# Recognition of YtxJ by a helical minibinder

The starting design was a 78-residue minibinder that lay with its second and third helices against a largely loop-built surface of the bacillithiol system redox-active protein YtxJ, from an Acidobacteriota bacterium.

Target sequence: MTTYQEIESKTKLEELIRSTREHPLLIFKHSNSCGISNRAFDEFQKYLDTPESASVGNYVIVVQNSREASDELERLTGIRHESPQAILVNKGKAIWSDSHMALKKGLLLDALKNLSL

Starting binder: SRWRRVKPVLREFLDAARRRGRISRRMQGEFEEYFRELAEANPAQALIDFRDIVDDPGRDFSEARRRDLVRRFRRALQ

Co-folded model of the target and the binder:
Amino acid sequence: MTTYQEIESKTKLEELIRSTREHPLLIFKHSNSCGISNRAFDEFQKYLDTPESASVGNYVIVVQNSREASDELERLTGIRHESPQAILVNKGKAIWSDSHMALKKGLLLDALKNLSL
Amino acid sequence: SRWRRVKPVLREFLDAARRRGRISRRMQGEFEEYFRELAEANPAQALIDFRDIVDDPGRDFSEARRRDLVRRFRRALQ
Repeated sequence: MTTYQEIESKTKLEELIRSTREHPLLIFKHSNSCGISNRAFDEFQKYLDTPESASVGNYVIVVQNSREASDELERLTGIRHESPQAILVNKGKAIWSDSHMALKKGLLLDALKNLSL
Repeated sequence: SRWRRVKPVLREFLDAARRRGRISRRMQGEFEEYFRELAEANPAQALIDFRDIVDDPGRDFSEARRRDLVRRFRRALQ
């Protein structure tokens, strides 16, 4: 079972994005009052139960807890903010993203295939 | 029904998002199915969820237009 850590600050996010030169990250943006986001978050937790999820660092930004971190992720990646949203970052760049109803366990697992390129 | 009343407001937003390439036709259908059931079963949650997707930063809607959409959605749920 893989765990996730919450990113609550702009500074932590910047550190993590730099660290992707060594280790890729899957970052999930979550709105905890929204039913759509809660359903996607359940799928993200199912993804975390897979062995494949251990191949990346898994992180969550809860928008209600840090809009600053959420805004910074948009600035650093150039990926327009959505919630729920998942972004795969490697070597300082977003190499895959998707949002909303598409965020299922299977899609998240398929996203990891982008690391083989 | 609540669905019949909210559907035009929801579609106004979703059609615009689709025209801007933010969602696919399939994703629009999934949003409509989601709100169809939710508007009847839990109107309060439907409003929260609609407000959330309308307030998503980076949409092309102005703040005034977003507030108008949410107000109209709320009224349609009543």

Helix 2 of the binder laid mostly nonpolar side chains over the target's Ile36, His100 and Met101. Helix 3 and the following loop made more polar contacts with target residues 33–35 and 80–82.

All structures were predicted, and every outcome came from comparing computed interfaces, not from measurement. Each mutant was built on, and compared with, the best design so far, called the baseline.

## 1. R26Q

Arg26, in the binder's helix 2, had no persistent contact with the target. Replacing it with glutamine left the design about as likely to bind, by the model, and the baseline stood. Gln26 found no partner either, which probably explains why the lost charge mattered little.

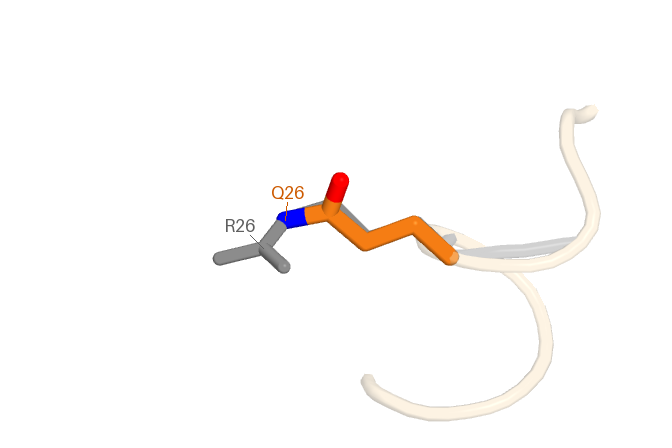
The R26Q replacement, with the old side chain in gray and the new in orange; target residues, blue in these close-ups, are too distant to appear. Dashes in these pictures mark polar contacts in a single prediction; some don't hold up in repeat predictions, and the text doesn't count them.

## 2. G58W

The binder's Gly58, in helix 3, hydrogen-bonded through its backbone to the target's Arg80. The tryptophan mutant performed much like the baseline in silico and was not kept. Trp58 hydrogen-bonded to target Glu82 and leaned on His100, but the Arg80 bond disappeared, as did the contact between binder Asp49 and target Cys34. Gains and losses may have cancelled.

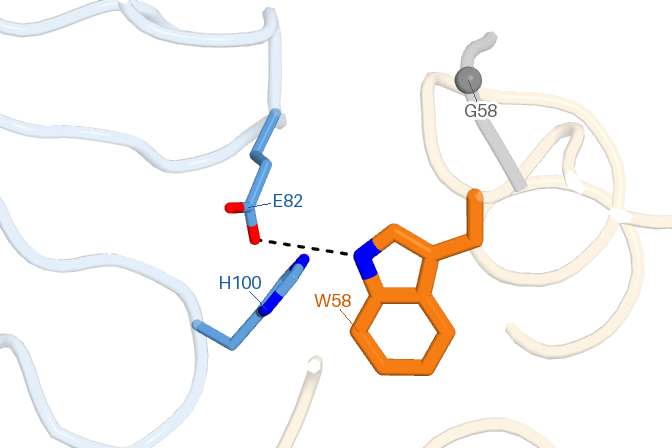
G58W beside target Glu82 and His100, with the old binder superimposed on the new pose.

## 3. D52H

Asp52, in the binder's helix 3, rested against the target's Cys34. Histidine here gave a better predicted binder, which became the baseline. His52 kept that contact and hydrogen-bonded to both the backbone and side chain of target Ser83. Binder Asp56 also gained a bond to the Ser83 backbone, although Pro57 left target His81. The longer polar side chain probably helped by bridging two target loops.

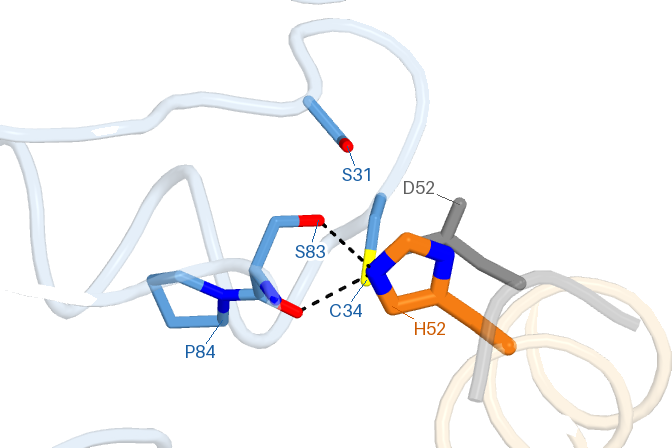
D52H with target Ser31, Cys34, Ser83 and Pro84.

## 4. F35L

The binder's Phe35, in helix 2, lay against the target's Ile36. With leucine in its place, the design underperformed in silico and was dropped. Leu35 made no lasting target contact, and hydrogen bonds from binder Tyr34, His52 and Asp56 were lost. The ring apparently supplied reach that leucine lacked, and may have steadied the wider interface.

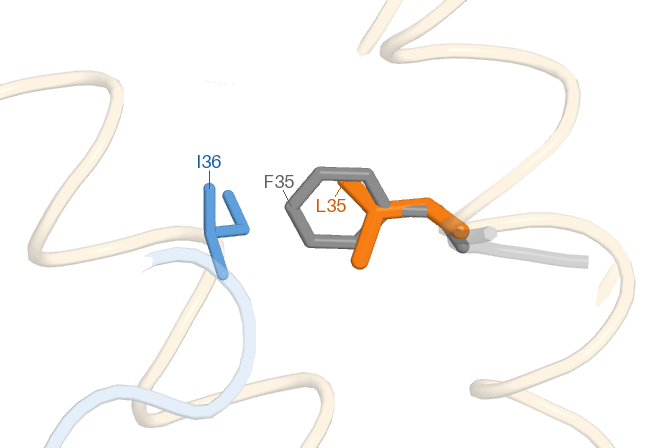
F35L next to target Ile36.

## 5. D49S

Asp49, in the binder's helix 3, touched target Cys34 and hydrogen-bonded to the backbone of Gly35. The serine mutant was less likely to bind, by the model, and was discarded. It could not be placed reliably on the target, so its contacts were unknown. A carboxylate is well suited to exposed backbone NH groups at the start of a helix, where Gly35 lay, and the short, neutral serine may have failed to anchor there.

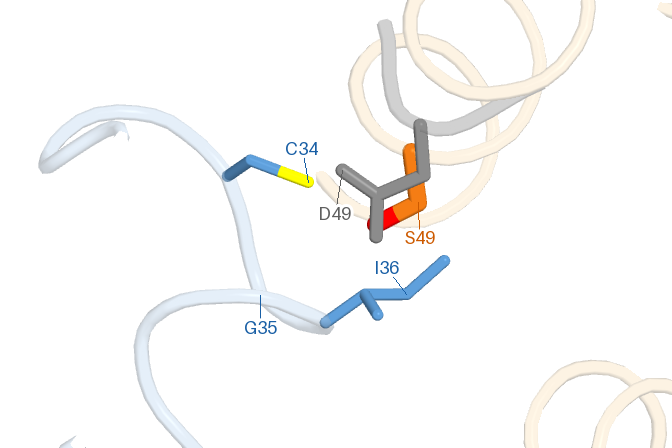
D49S with target Cys34, Gly35 and Ile36.

## 6. E30L and D56E

The binder's Glu30, in helix 2, contacted target Met101 and, in this baseline, formed a salt bridge with Lys104. Asp56, in helix 3, lay against target Glu82 and hydrogen-bonded to His100 and the Ser83 backbone. The double mutant outperformed the baseline in silico, and both replacements were carried forward.

Leu30 gave up the salt bridge but offered Met101 a nonpolar neighbor. Glu56 retained the aspartate's contacts, though its charge sat close to that of Glu82, and binder His52 lost its bond to the Ser83 side chain. Better hydrophobic matching or longer polar reach could have helped, but neither replacement could be credited alone.

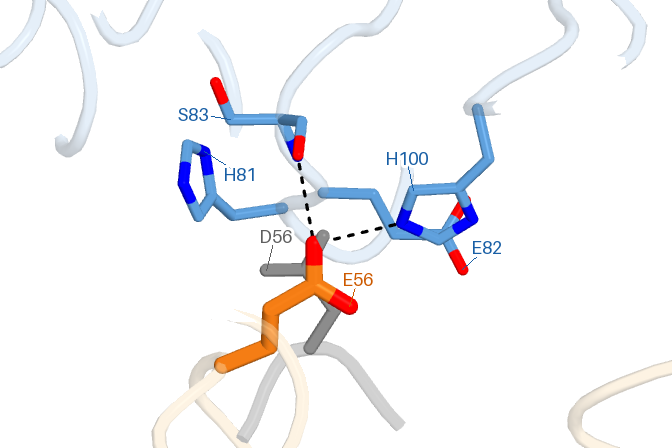
D56E among target His81, Glu82, Ser83 and His100.

## 7. F31Y and E56Q

Phe31, in the binder's helix 2, nestled among target Ile36, His100 and Met101, while Glu56 touched Glu82 and bonded to His100 and the Ser83 backbone. Changing them to tyrosine and glutamine produced a poorer predicted binder, and neither replacement was kept.

Tyr31 retained the ring contacts and added a hydrogen bond to target His100. Gln56 lost its own His100 bond but removed the like-charge pairing with Glu82, and both it and binder His52 bonded to the Ser83 side chain. These seemingly favorable contacts did not explain the decline, and the two effects could not be separated.

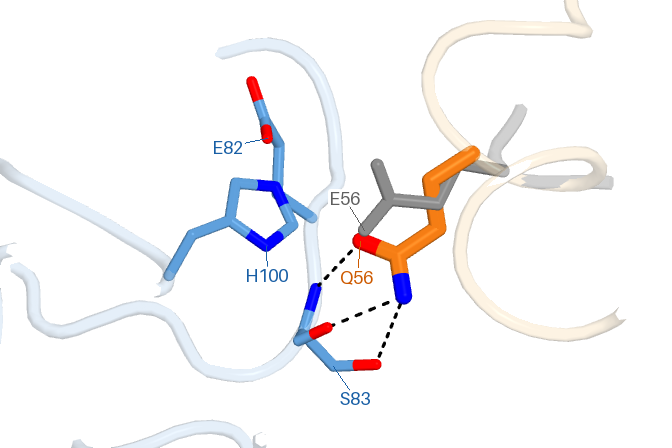
E56Q with target Glu82, Ser83 and His100.

## 8. E56S

The binder's Glu56, with its bonds to target His100 and the Ser83 backbone, was next replaced alone, by serine. By the model, the mutant was less likely to bind, so glutamate stayed. Ser56 only grazed target His81 and Glu82, and was probably too short to reach the former hydrogen-bonding partners.

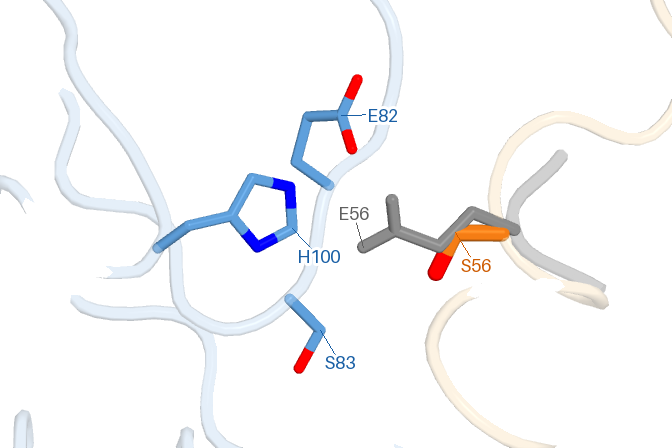
E56S near target Glu82, Ser83 and His100.

## 9. F31L and E56S

Serine at binder position 56 was then paired with leucine in place of Phe31, the ring lying against target Ile36, His100 and Met101. This combination underperformed the baseline in silico and was set aside. Leu31 reached only Met101, and Ser56 had no consistent partner. The interface had thinned at both sites, but since E56S was unfavorable alone, the leucine's share was uncertain.

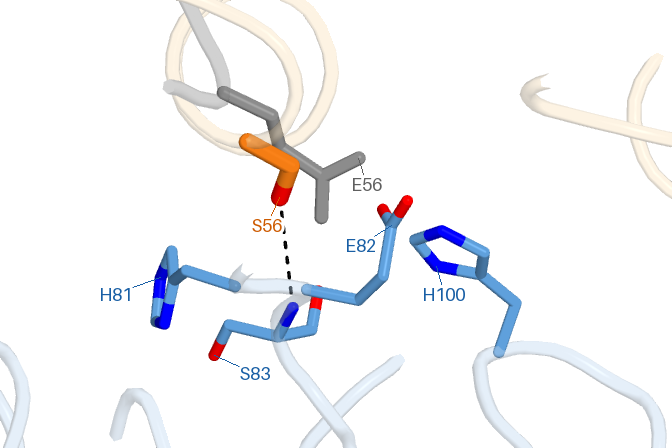
E56S in the double mutant, with target His81, Glu82, Ser83 and His100.

## 10. L30F

The binder's Leu30 sat against the target's Met101. Phenylalanine made the design a poorer predicted binder, and leucine was retained. Phe30 touched the same methionine, so the contacts offered no explanation; the rigid ring may simply have fitted less well.

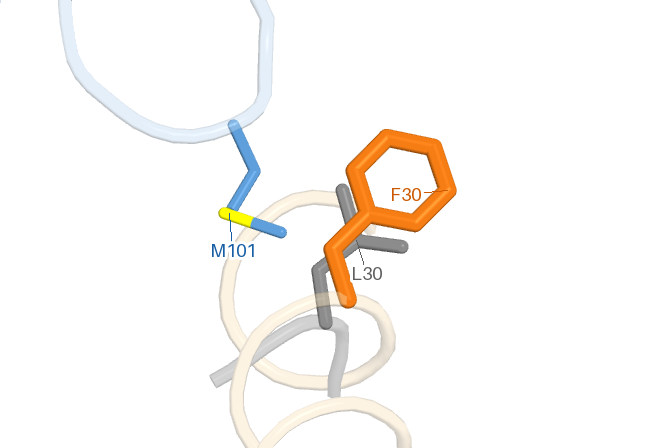
L30F against target Met101.

## 11. F31Y

Here tyrosine replaced the binder's Phe31, neighbor to target Ile36, His100 and Met101, with no other change. The model rated this mutant less likely to bind, and the baseline was unchanged. Tyr31 kept the same neighbors without hydrogen-bonding to His100, while binder His52 regained its bond to the Ser83 side chain. As both Tyr31 mutants fared worse, with or without the His100 bond, a hydroxyl may have been costly to accommodate in this largely nonpolar site.

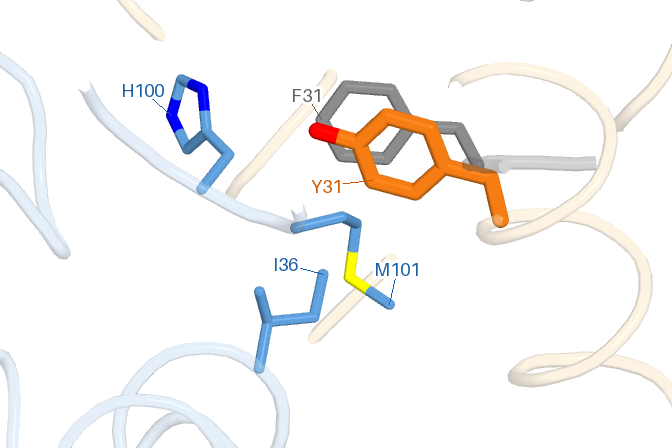
F31Y among target Ile36, His100 and Met101.

## 12. H52E

The binder's His52 touched target Cys34 and bonded to the Ser83 backbone. Glutamate yielded a comparable predicted binder, and histidine remained in the baseline. Glu52 exchanged those contacts for hydrogen bonds to target Ser31 and Ser33. The position thus seemed to accept different polar groups, provided they reached farther than the original aspartate.

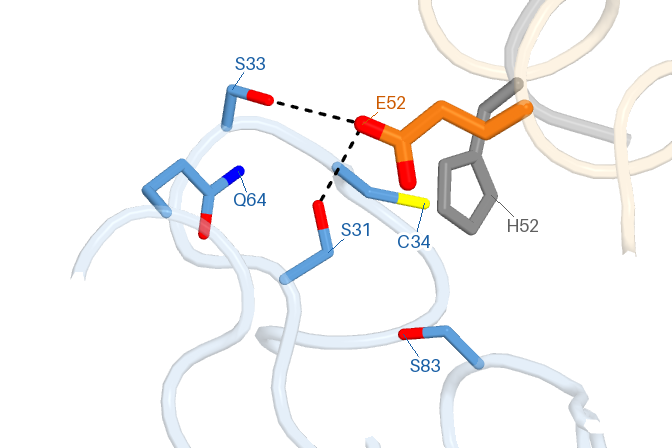
H52E with target Ser31, Ser33, Cys34, Gln64 and Ser83.

## 13. I48N and H52I

In the binder's helix 3, Ile48 only brushed target Ser33, whereas His52 spanned Cys34 and the Ser83 backbone. The mutant with asparagine and isoleucine at these positions underperformed in silico and was not pursued. Asn48 gained a hydrogen bond to the Ser33 backbone; Ile52 still met Cys34 but could not bond to Ser83. That loss was a plausible cause, although neither replacement was tested alone.

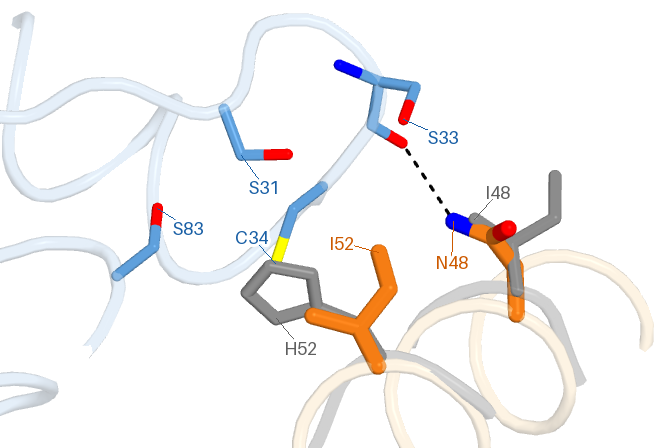
I48N and H52I beside target Ser31, Ser33, Cys34 and Ser83.

## 14. Y34L

The binder's Tyr34, in helix 2, lay against target Ile36, Arg39 and Met101 and hydrogen-bonded to the Ile36 backbone. A poorer predicted binder resulted from the leucine replacement, so tyrosine stayed. Leu34 kept the nonpolar contacts with Ile36 and Met101 but lost Arg39 and the hydrogen bond, and binder Gln45 no longer bonded to the target's Ser33 backbone. Tyrosine's combination of a broad ring and a polar tip probably suited this site.

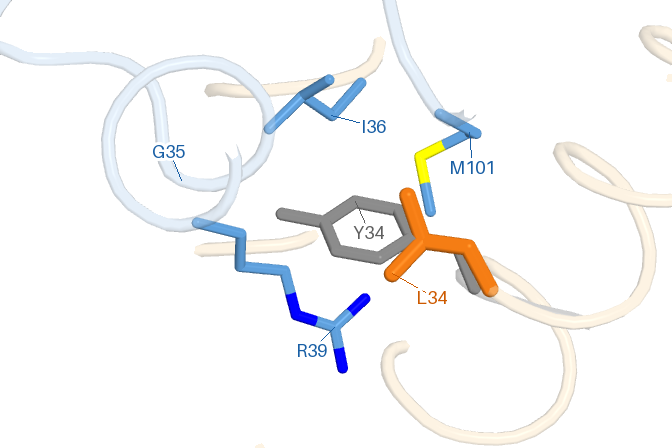
Y34L with target Gly35, Ile36, Arg39 and Met101.

## 15. P57L

In this baseline, Pro57 of the binder's helix 3 contacted target His81 and bonded through its backbone to Arg80. The leucine mutant was more likely to bind, by the model, and became the new baseline. Leu57 settled against target His100 instead. Binder Glu56 gained hydrogen bonds to His81 and the Ser83 side chain and escaped the nearby charge of Glu82, while binder Arg59 came to rest against Arg80. Removing proline's backbone constraint may have let the whole segment seat better.

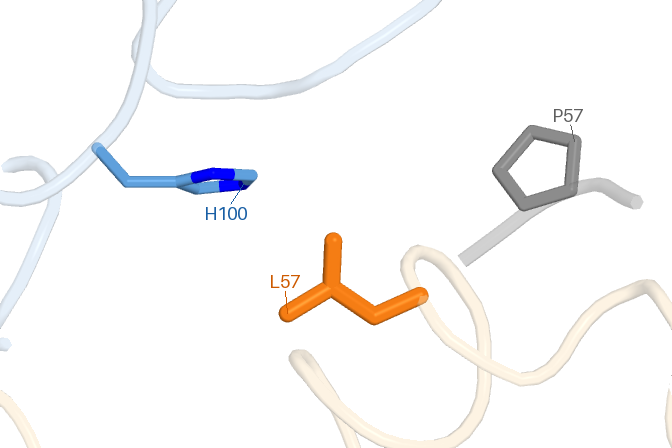
P57L next to target His100, with the old binder superimposed on the new pose.

## 16. E56K

The binder's Glu56 now hydrogen-bonded to target His81 and Ser83 while lying against Glu82. Reversing its charge with lysine gave a design that underperformed in silico, and glutamate was kept. Lys56 merely rested on His81 and formed no salt bridge with Glu82. The site apparently rewarded a hydrogen-bond acceptor more than a charge opposite to that of the neighboring acid.

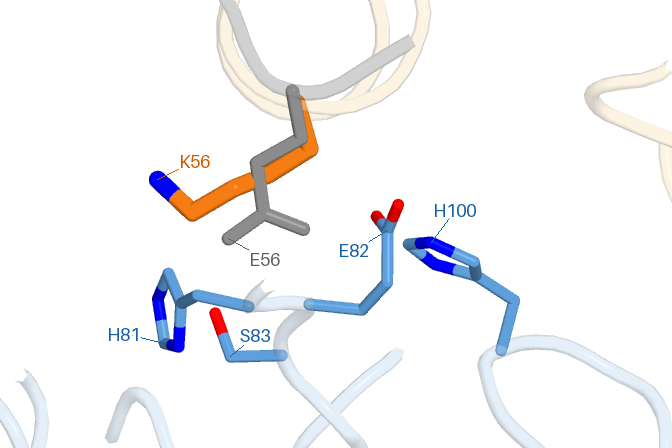
E56K among target His81, Glu82, Ser83 and His100.

## 17. M27R

Met27, in the binder's helix 2, lay across target His100, Met101 and Ala102. With arginine there, the design was a far better predicted binder and replaced the baseline. Arg27 traded those contacts for a salt bridge with Asp98, on a target strand, while binder Arg59 lost a bond to the His81 backbone. The long cationic side chain probably gained by pairing with an acid that methionine had left unused.

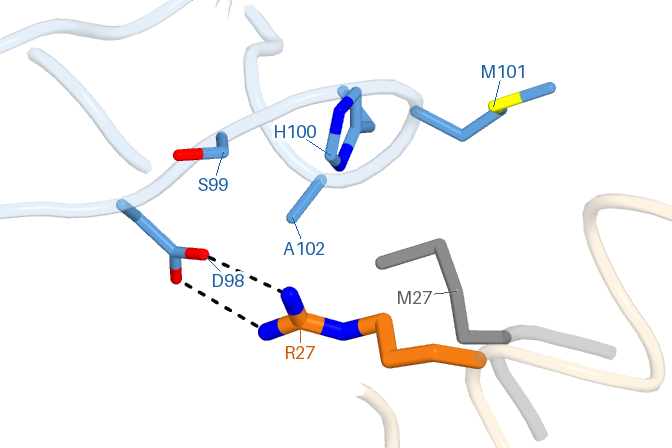
M27R with target Asp98, Ser99, His100, Met101 and Ala102.

## What the predictions favored

The best design carried M27R, E30L, D52H, D56E and P57L. It far outperformed the starting design in silico, and its interface was modelled with confidence.

Final binder: SRWRRVKPVLREFLDAARRRGRISRRRQGLFEEYFRELAEANPAQALIDFRHIVDELGRDFSEARRRDLVRRFRRALQ

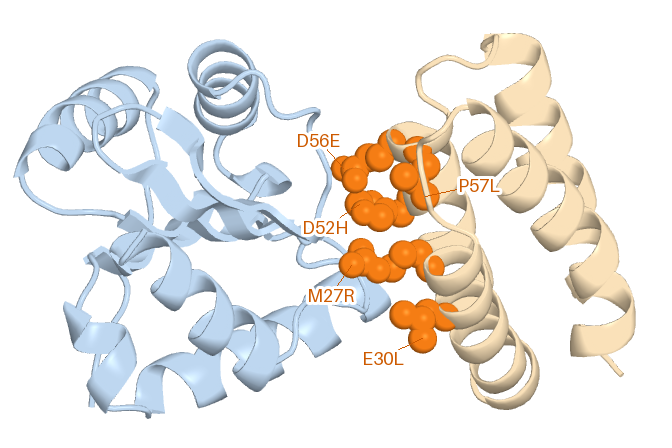
The final complex, with the target in pale blue, the binder in pale orange and side chains that differ from the start as orange spheres.

Over the target's Ile36, His100 and Met101, the predictions favored an aromatic core from binder helix 2: phenylalanine at 31 and 35, and tyrosine at 34, where it could also bond to the target backbone. At the margin of this patch, they favored leucine at binder position 30 and, strongly, arginine at 27 to pair with target Asp98.

From helix 3, they favored polar side chains able to reach the target's loops: aspartate at 49 for the Gly35 backbone, histidine or glutamate at 52 for the serines, and glutamate at 56 for His81 and Ser83. Leucine was preferred to proline at 57, against target His100.

The replacements to avoid, by the model, were leucine at binder positions 34 or 35, tyrosine at 31, phenylalanine at 30, serine at 49, and serine or lysine at 56.